Target, an HMA domain-containing protein from Massilia: MEHSLQLNAVLDQSSVDKMLGVLRTMPGIRTVEIAAGSSRVELRYDDDLTSPQEIDTTISRSGFPLLRRPARSGGCCGSCGGV

Starting nanobody, numbered sequentially along the chain: QVQLQESGGGLVQAGGSLRLSCAASERIESFYAIGWFRQGPGKEREFAAAITSDEDRTYYADSVKGRFTISRDNDKNTVYLQMNSLKPDDTAVYYCAAGDFWVRIGGRVFFYNAYWGQGTQVTVSS

A model of the two together, with the target as the first chain:
């Protein structure tokens, strides 16, 4: 599963090291990508072990303020796949 | 406990090709990521290429993109690095690595919980 985080600020090396230390404690993290000079983090994870909400919460609690994305309103989207 | 053994290194002239192999003592599907790092003279070890167990996704350092190709053969329990159009700057000890989790930050790549081979020397003469 893929998940994107948008941060308030561009990550420097010390901030990256702190974030990786936090992600290492989470089960189910598979890949972490951050482009040079970017404030966006791309993740792949195992949805049996964690969730986007857990990832966001853990990162925020560790001192990395996230930009709020527009809420994903499920609305009337017709996709009703079981979870 | 996991043993990785590299082979295929050697001396080659610029413009030439080599294929590196990495044989694993455990099934390579047991690792999410397996790939190659290299360390040139007087340089830090750097990422070269990786392949992941999901959908055979491949990743390359910018310095080797278009010249190196990573592949795997699950039946032979081996990962290959085909290196074409070699340049003197490609001279390095090439290490096979396998891990559960990999990270790219800018141009740097790390494997979480990585196992490493002993390395194979590749030398590109001009």
């Amino acid at each position: 599963m893929e998940h994107s985080l948008q941060l308030n600020a561009v990550l420097d090396q010390s901030s990256v090291d702190k974030m990786l230390g936090v992600l290492r404690t989470m089960p189910g993290i598979r890949t972490v990508e951050i482009a040079a000079g970017s404030s966006r983090v791309e993740l792949r994870y195992d949805d049996d072990l964690t969730s986007p909400q857990e990832i966001d919460t853990t990162i925020s609690r560790s001192g990395f303020p996230l930009l709020r994305r527009p809420a994903r309103s499920g609305g009337c989207c017709g996709s009703c796949g079981g979870v | 406990q996991v043993q990785l053994q590299e082979s295929g290194g050697g001396l080659v002239q610029a413009g030439g090709s080599l294929r590196l192999s990495c044989a694993a003592s455990e099934r390579i599907e047991s690792f999410y990521a397996i790939g190659w790092f290299r360390q040139g003279p007087g340089k830090e070890r750097e990422f070269a290429a990786a392949i992941t167990s999901d959908e055979d996704r491949t990743y390359y350092a910018d310095s080797v993109k278009g010249r190196f190709t990573i592949s795997r053969d699950n039946d032979k329990n081996t990962v290959y690095l085909q290196m074409n159009s070699l340049k003197p700057d490609d001279t390095a000890v090439y290490y096979c690595a396998a891990g559960d989790f990999w990270v790219r930050i800018g141009g740097r790549v790390f494997f979480y919980n990585a196992y490493w081979g002993q390395g194979t020397q590749v030398t590109v003469s001009s």

The site lay along the edge of a target strand, R30 to I34, beside a helix bearing V16, L20 and R24. The binder's CDR3 paired with that strand through backbone hydrogen bonds from W102, R104 and G106, while its F101, V103, I105 and Y112 faced the helix. Binder Y32 rested on target R30 and T31, and binder D54 and R57 lay near target R44. All structures and binding effects described here were computed, not measured.

The first mutant combined R to G at position 104 with R to K at position 108, and was predicted to hurt binding. In CDR3, R104 had paired with target V32 and I34 and leaned on E33, whereas R108 had no stable partner. The mutant could not be placed reliably. Glycine may have loosened the paired strand, but the edits were not separated.

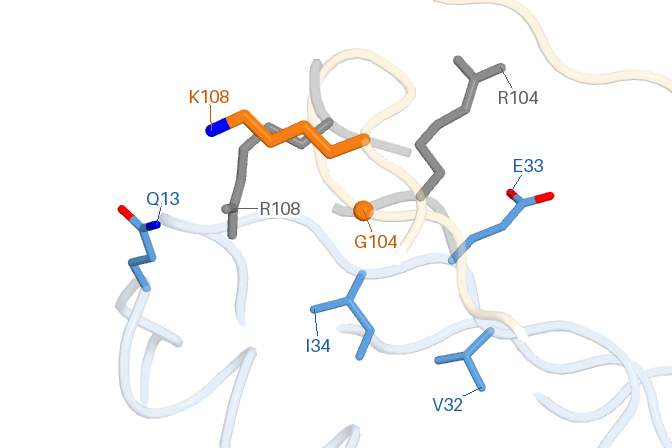
R to G at 104 and R to K at 108 near target V32, E33 and I34, with old side chains gray, new ones orange and target residues blue. Dashes in these pictures mark polar contacts in a single prediction; the description keeps to bonds found in a majority of the models.

Next came D to F at position 54, which worsened predicted binding. This CDR2 aspartate had formed a salt bridge with target R44, which phenylalanine cannot do, and no convincing complex emerged.

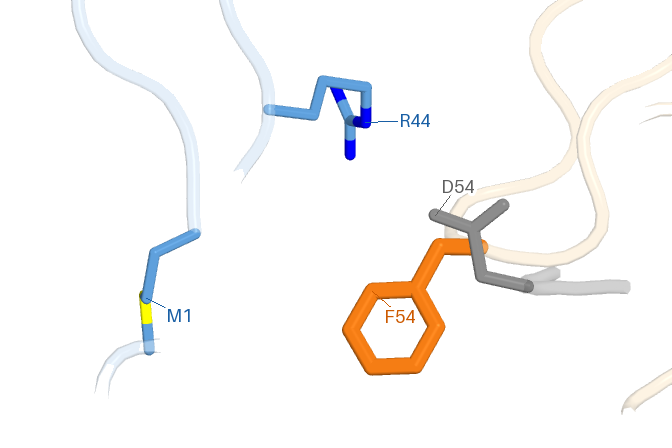
D to F at 54, with target M1 and R44.

After D to M at position 54, the computed affinity was lower. The pose was again uncertain. Since a flexible side chain failed as well as a rigid ring, the missing charge was the likely cause.

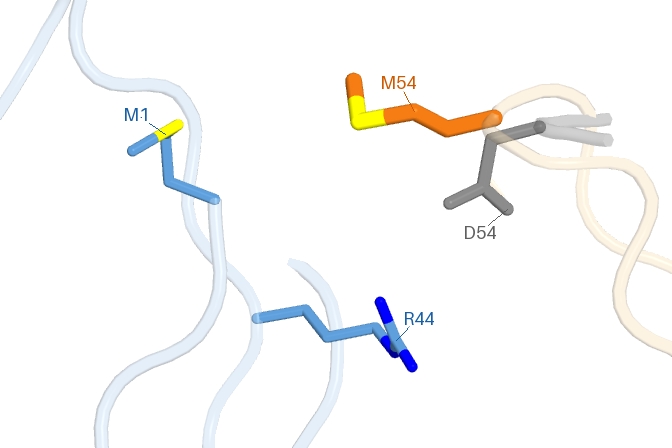
D to M at 54, with target M1 and R44.

In a word, the prediction for W to M at position 102 was better. Methionine kept the backbone bonds to target R30 and V32 without the tryptophan's packing on T31, though later models showed it touching T31 too. Binder Y32 gained a hydrogen bond to T31, and binder N113 one to R24. Perhaps the slimmer side chain let its neighbors settle. This became the working design.

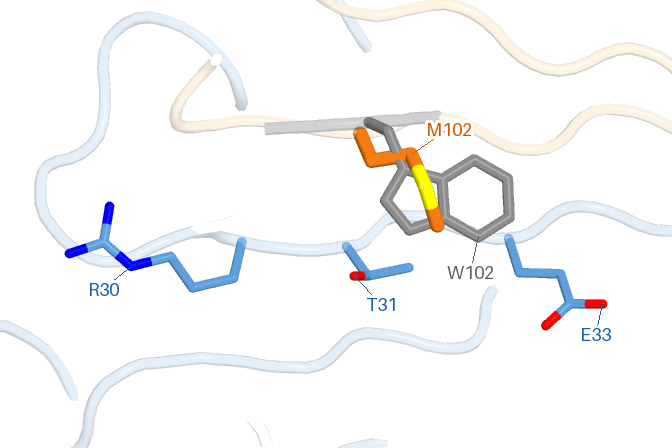
W to M at 102, with target R30, T31 and E33.

With R to G at position 57, binding was expected to fall below that of the working design. Despite their like charges, this CDR2 arginine had packed against target R44. Glycine gave that up, and binder F101 lost touch with target L23. The packing may have been worth more than the repulsion cost.

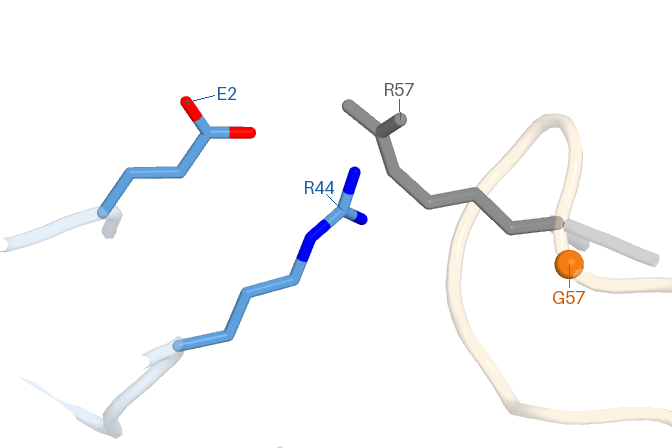
R to G at 57, with target E2 and R44.

Pairing V to W at position 103 with G to V at position 106 hurt predicted binding severely. V103 had sat against target L20, G106 had bonded to the backbone of I34, and the mutant had no dependable pose. Tryptophan may have been too large for the space beside the helix, though either edit could have been responsible.

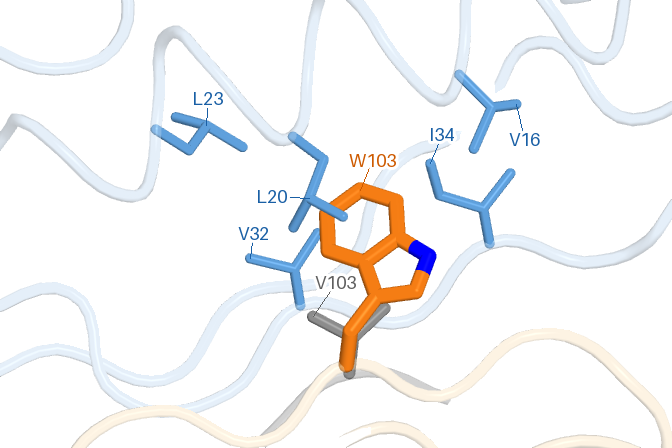
V to W at 103, with target V16, L20, L23, V32 and I34.

Then came I to V at position 105, which left predicted binding about where it was. Isoleucine had only grazed target V16, L20 and I34, and valine rested on V16. Neither apparently filled this hydrophobic patch, and isoleucine stayed.

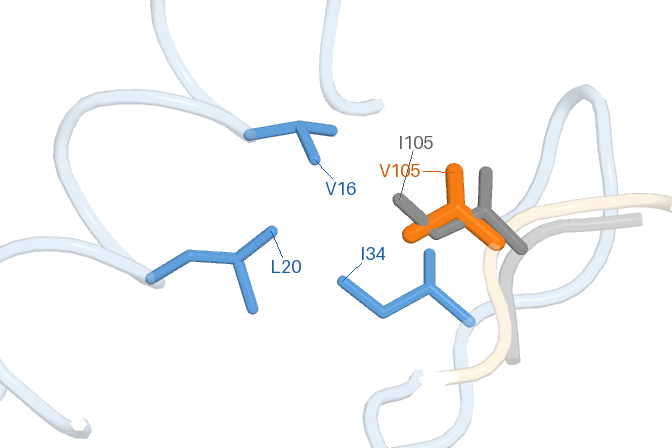
I to V at 105, with target V16, L20 and I34.

After R to I at position 104, the computed affinity was higher. Isoleucine kept the backbone bonds to target V32 and I34 and the packing on E33, although the salt bridge to E33 went, as did binder F101's contact with R30. Beta-branched residues favor extended backbones, so steadier strand pairing may have outweighed those losses. The edit was carried forward.

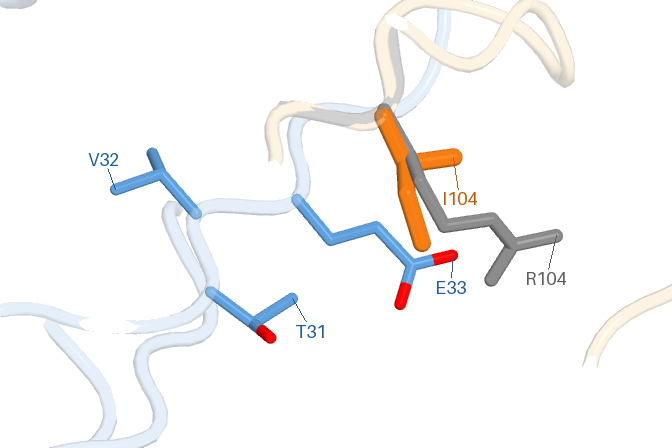
R to I at 104, with target T31, V32 and E33.

For D to E at position 100, the computed verdict was neutral. The aspartate, in CDR3, had brushed target I29 and R30, and the longer glutamate reached R30 to form a salt bridge. Such pairs often gain little when exposed to water, which may explain the result. Aspartate remained.

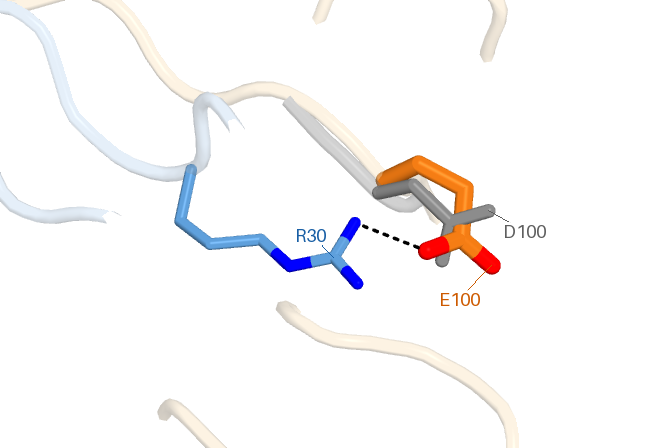
D to E at 100, with target R30.

With I to L at position 105, binding was expected to rise. Leucine packed against target V16, L20 and I34, where isoleucine had made only glancing contact. Branching one carbon farther from the backbone probably put its methyl groups where neither isoleucine nor valine fitted as well. Leucine joined the working design.

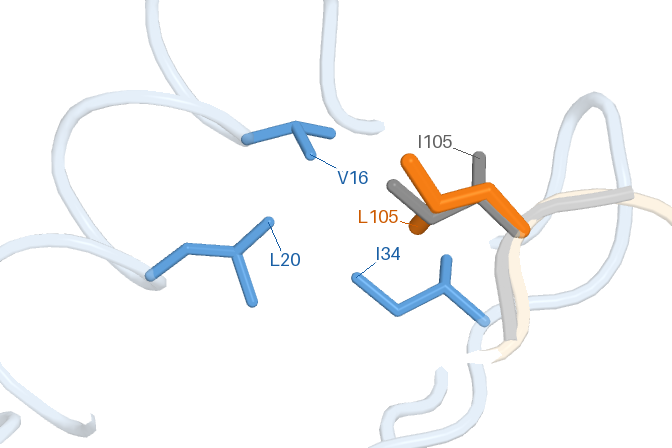
I to L at 105, with target V16, L20 and I34.

Changing G to L at position 106 was predicted to hurt binding. Leucine preserved the backbone bond to target I34 and added packing on A35 and A36, so the contacts did not explain the loss.

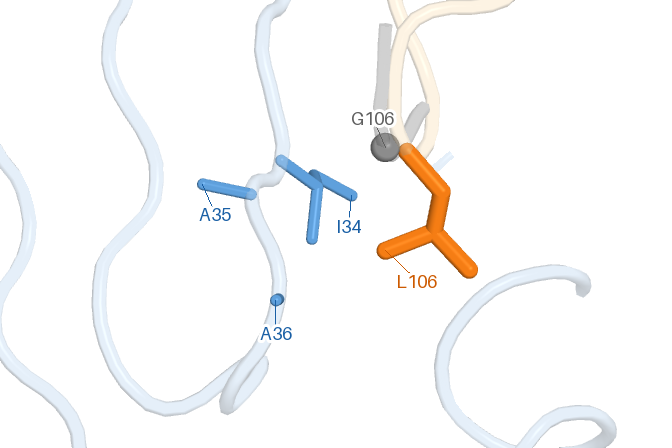
G to L at 106, with target I34, A35 and A36.

Next was M to S at position 102, which made predicted binding far worse. Methionine had been bonding through its backbone to target R30 and V32 and lying against T31, but serine yielded no trustworthy pose. Taken with tryptophan, this suggested a need for nonpolar bulk, preferably moderate and flexible.

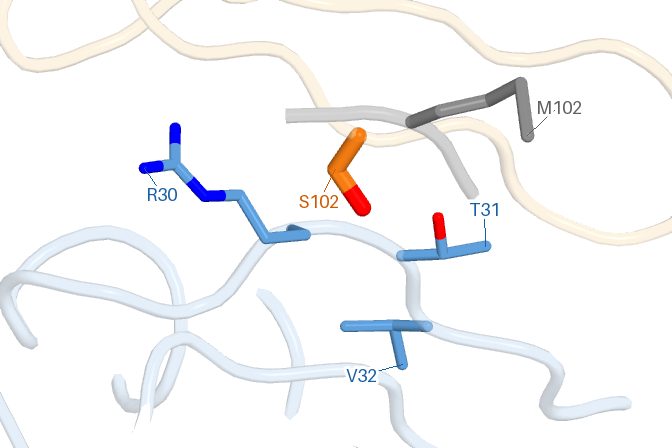
M to S at 102, with target R30, T31 and V32.

After Y to F at position 32 together with G to Y at position 106, the computed affinity was about the same. In CDR1, phenylalanine kept contact with target R30 but lost both the hydrogen bond and the packing with T31, and binder M102 also left T31. Y106 retained its backbone bond and lay across target I34, A35 and A36. A gain may have offset a loss, and neither edit was kept.

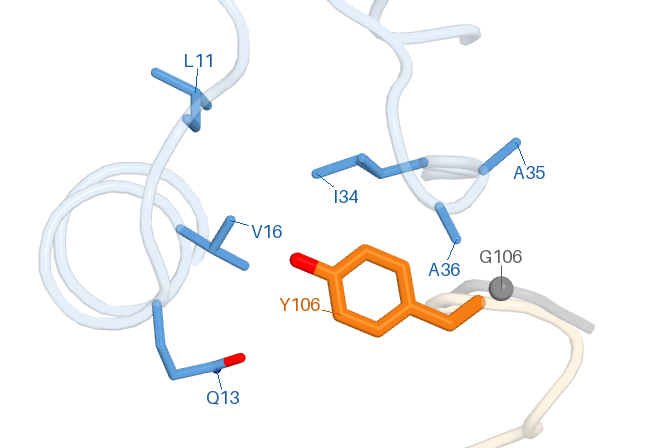
G to Y at 106, with target L11, Q13, V16, I34, A35 and A36.

The prediction for D to E at position 100 plus I to L at position 104 was, in a word, worse. E100 again bridged to target R30 and L104 kept the contacts with V32, E33 and I34, but binder M102 slipped off T31. Because E100 alone had been neutral in an earlier working design, suspicion fell on the loss of beta branching at 104.

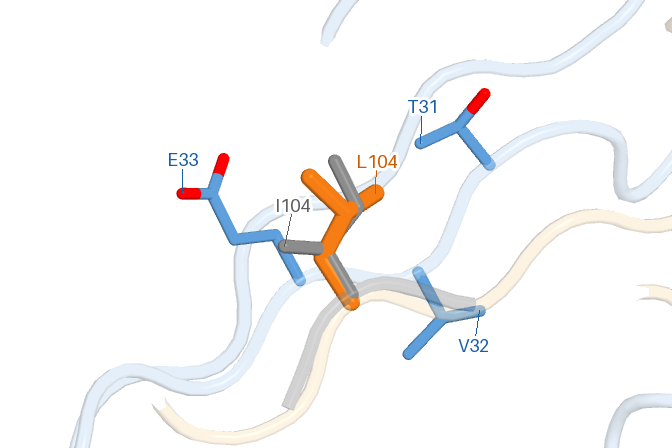
I to L at 104, with target T31, V32 and E33.

With F to L at position 101 and N to S at position 113, binding was expected to increase. Leucine retained target R24, I29 and R30, traded L23 and V32 for T31, and binder Y112 gained packing on L20. Binder M102 lost T31, and binder R57 lost a salt bridge it had been making with target E2. Neither residue at 113 held a lasting contact in this comparison. A smaller residue at 101 may have let CDR3 reseat against the helix, but credit could not be divided. Both edits entered the working design.

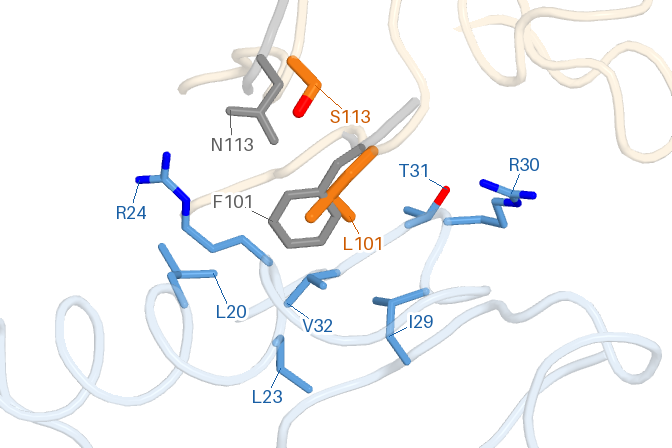
F to L at 101 and N to S at 113, with target L20, L23, R24, I29, R30, T31 and V32.

Changing S to R at position 53 neither helped nor hurt predicted binding appreciably. This CDR2 serine had no regular partner, and arginine brought a positive charge near target R30. Water may have screened the repulsion, and serine was retained.

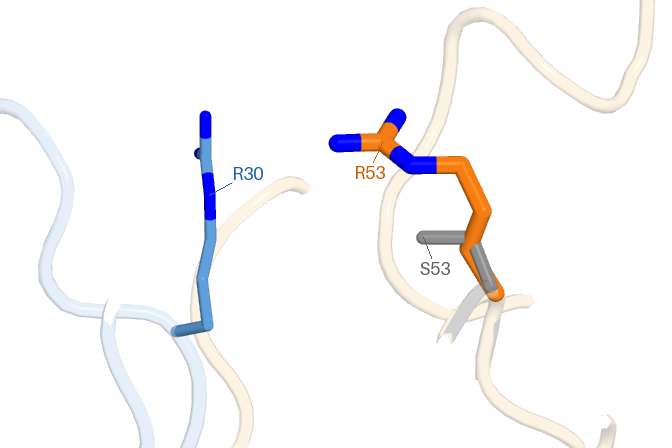
S to R at 53, with target R30.

Consider also D to N at position 54 with Y to K at position 112, which greatly worsened predicted binding. Asparagine lost the salt bridge to target R44, although binder E55 took up one instead. Tyrosine, in CDR3, had covered target L20 and R24, whereas lysine scarcely reached L20 and would be expected to repel R24. Both edits plausibly contributed.

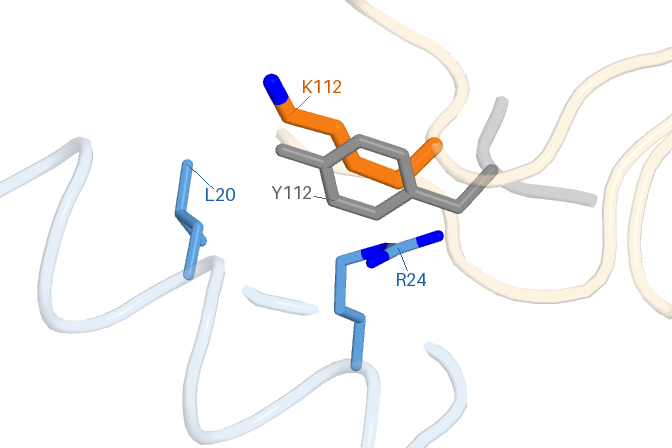
Y to K at 112, with target L20 and R24.

The best design overall carried L101, M102, I104, L105 and S113. It had a confidently modelled interface and was predicted to bind far better than the starting nanobody.

Final sequence: QVQLQESGGGLVQAGGSLRLSCAASERIESFYAIGWFRQGPGKEREFAAAITSDEDRTYYADSVKGRFTISRDNDKNTVYLQMNSLKPDDTAVYYCAAGDLMVILGGRVFFYSAYWGQGTQVTVSS

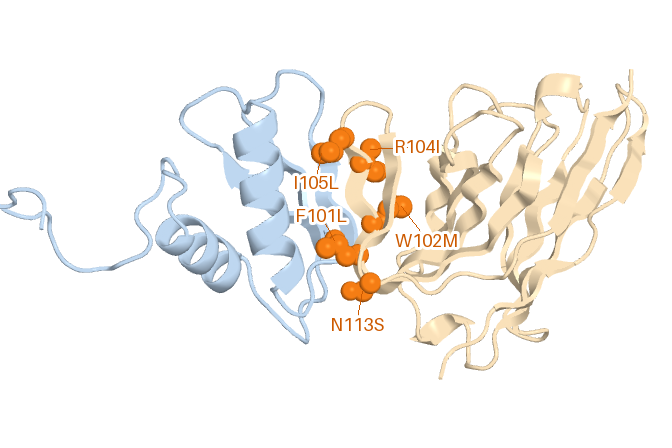
The whole final complex, with the target pale blue, the binder pale orange and side chains that differ from the start as orange spheres.

The predictions favored a CDR3 paired with the target's edge strand through the backbone of positions 102, 104 and 106. Along it they preferred medium-sized hydrophobic side chains: methionine at 102, beta-branched isoleucine at 104, and leucine at 105 against target V16 and I34. The best design also had leucine at 101, valine at 103 and tyrosine at 112 facing target L20 and R24, and glycine at 106, though these choices were less cleanly tested. In CDR2, the predictions favored aspartate at 54 and arginine over glycine at 57, both beside target R44. They argued against removing the charge at 54, shrinking 102 to serine, placing leucine at 106 and, less certainly, tryptophan at 103, glycine at 104 or lysine at 112. Extra contacts alone, including a salt bridge to target R30, did not guarantee better predicted binding.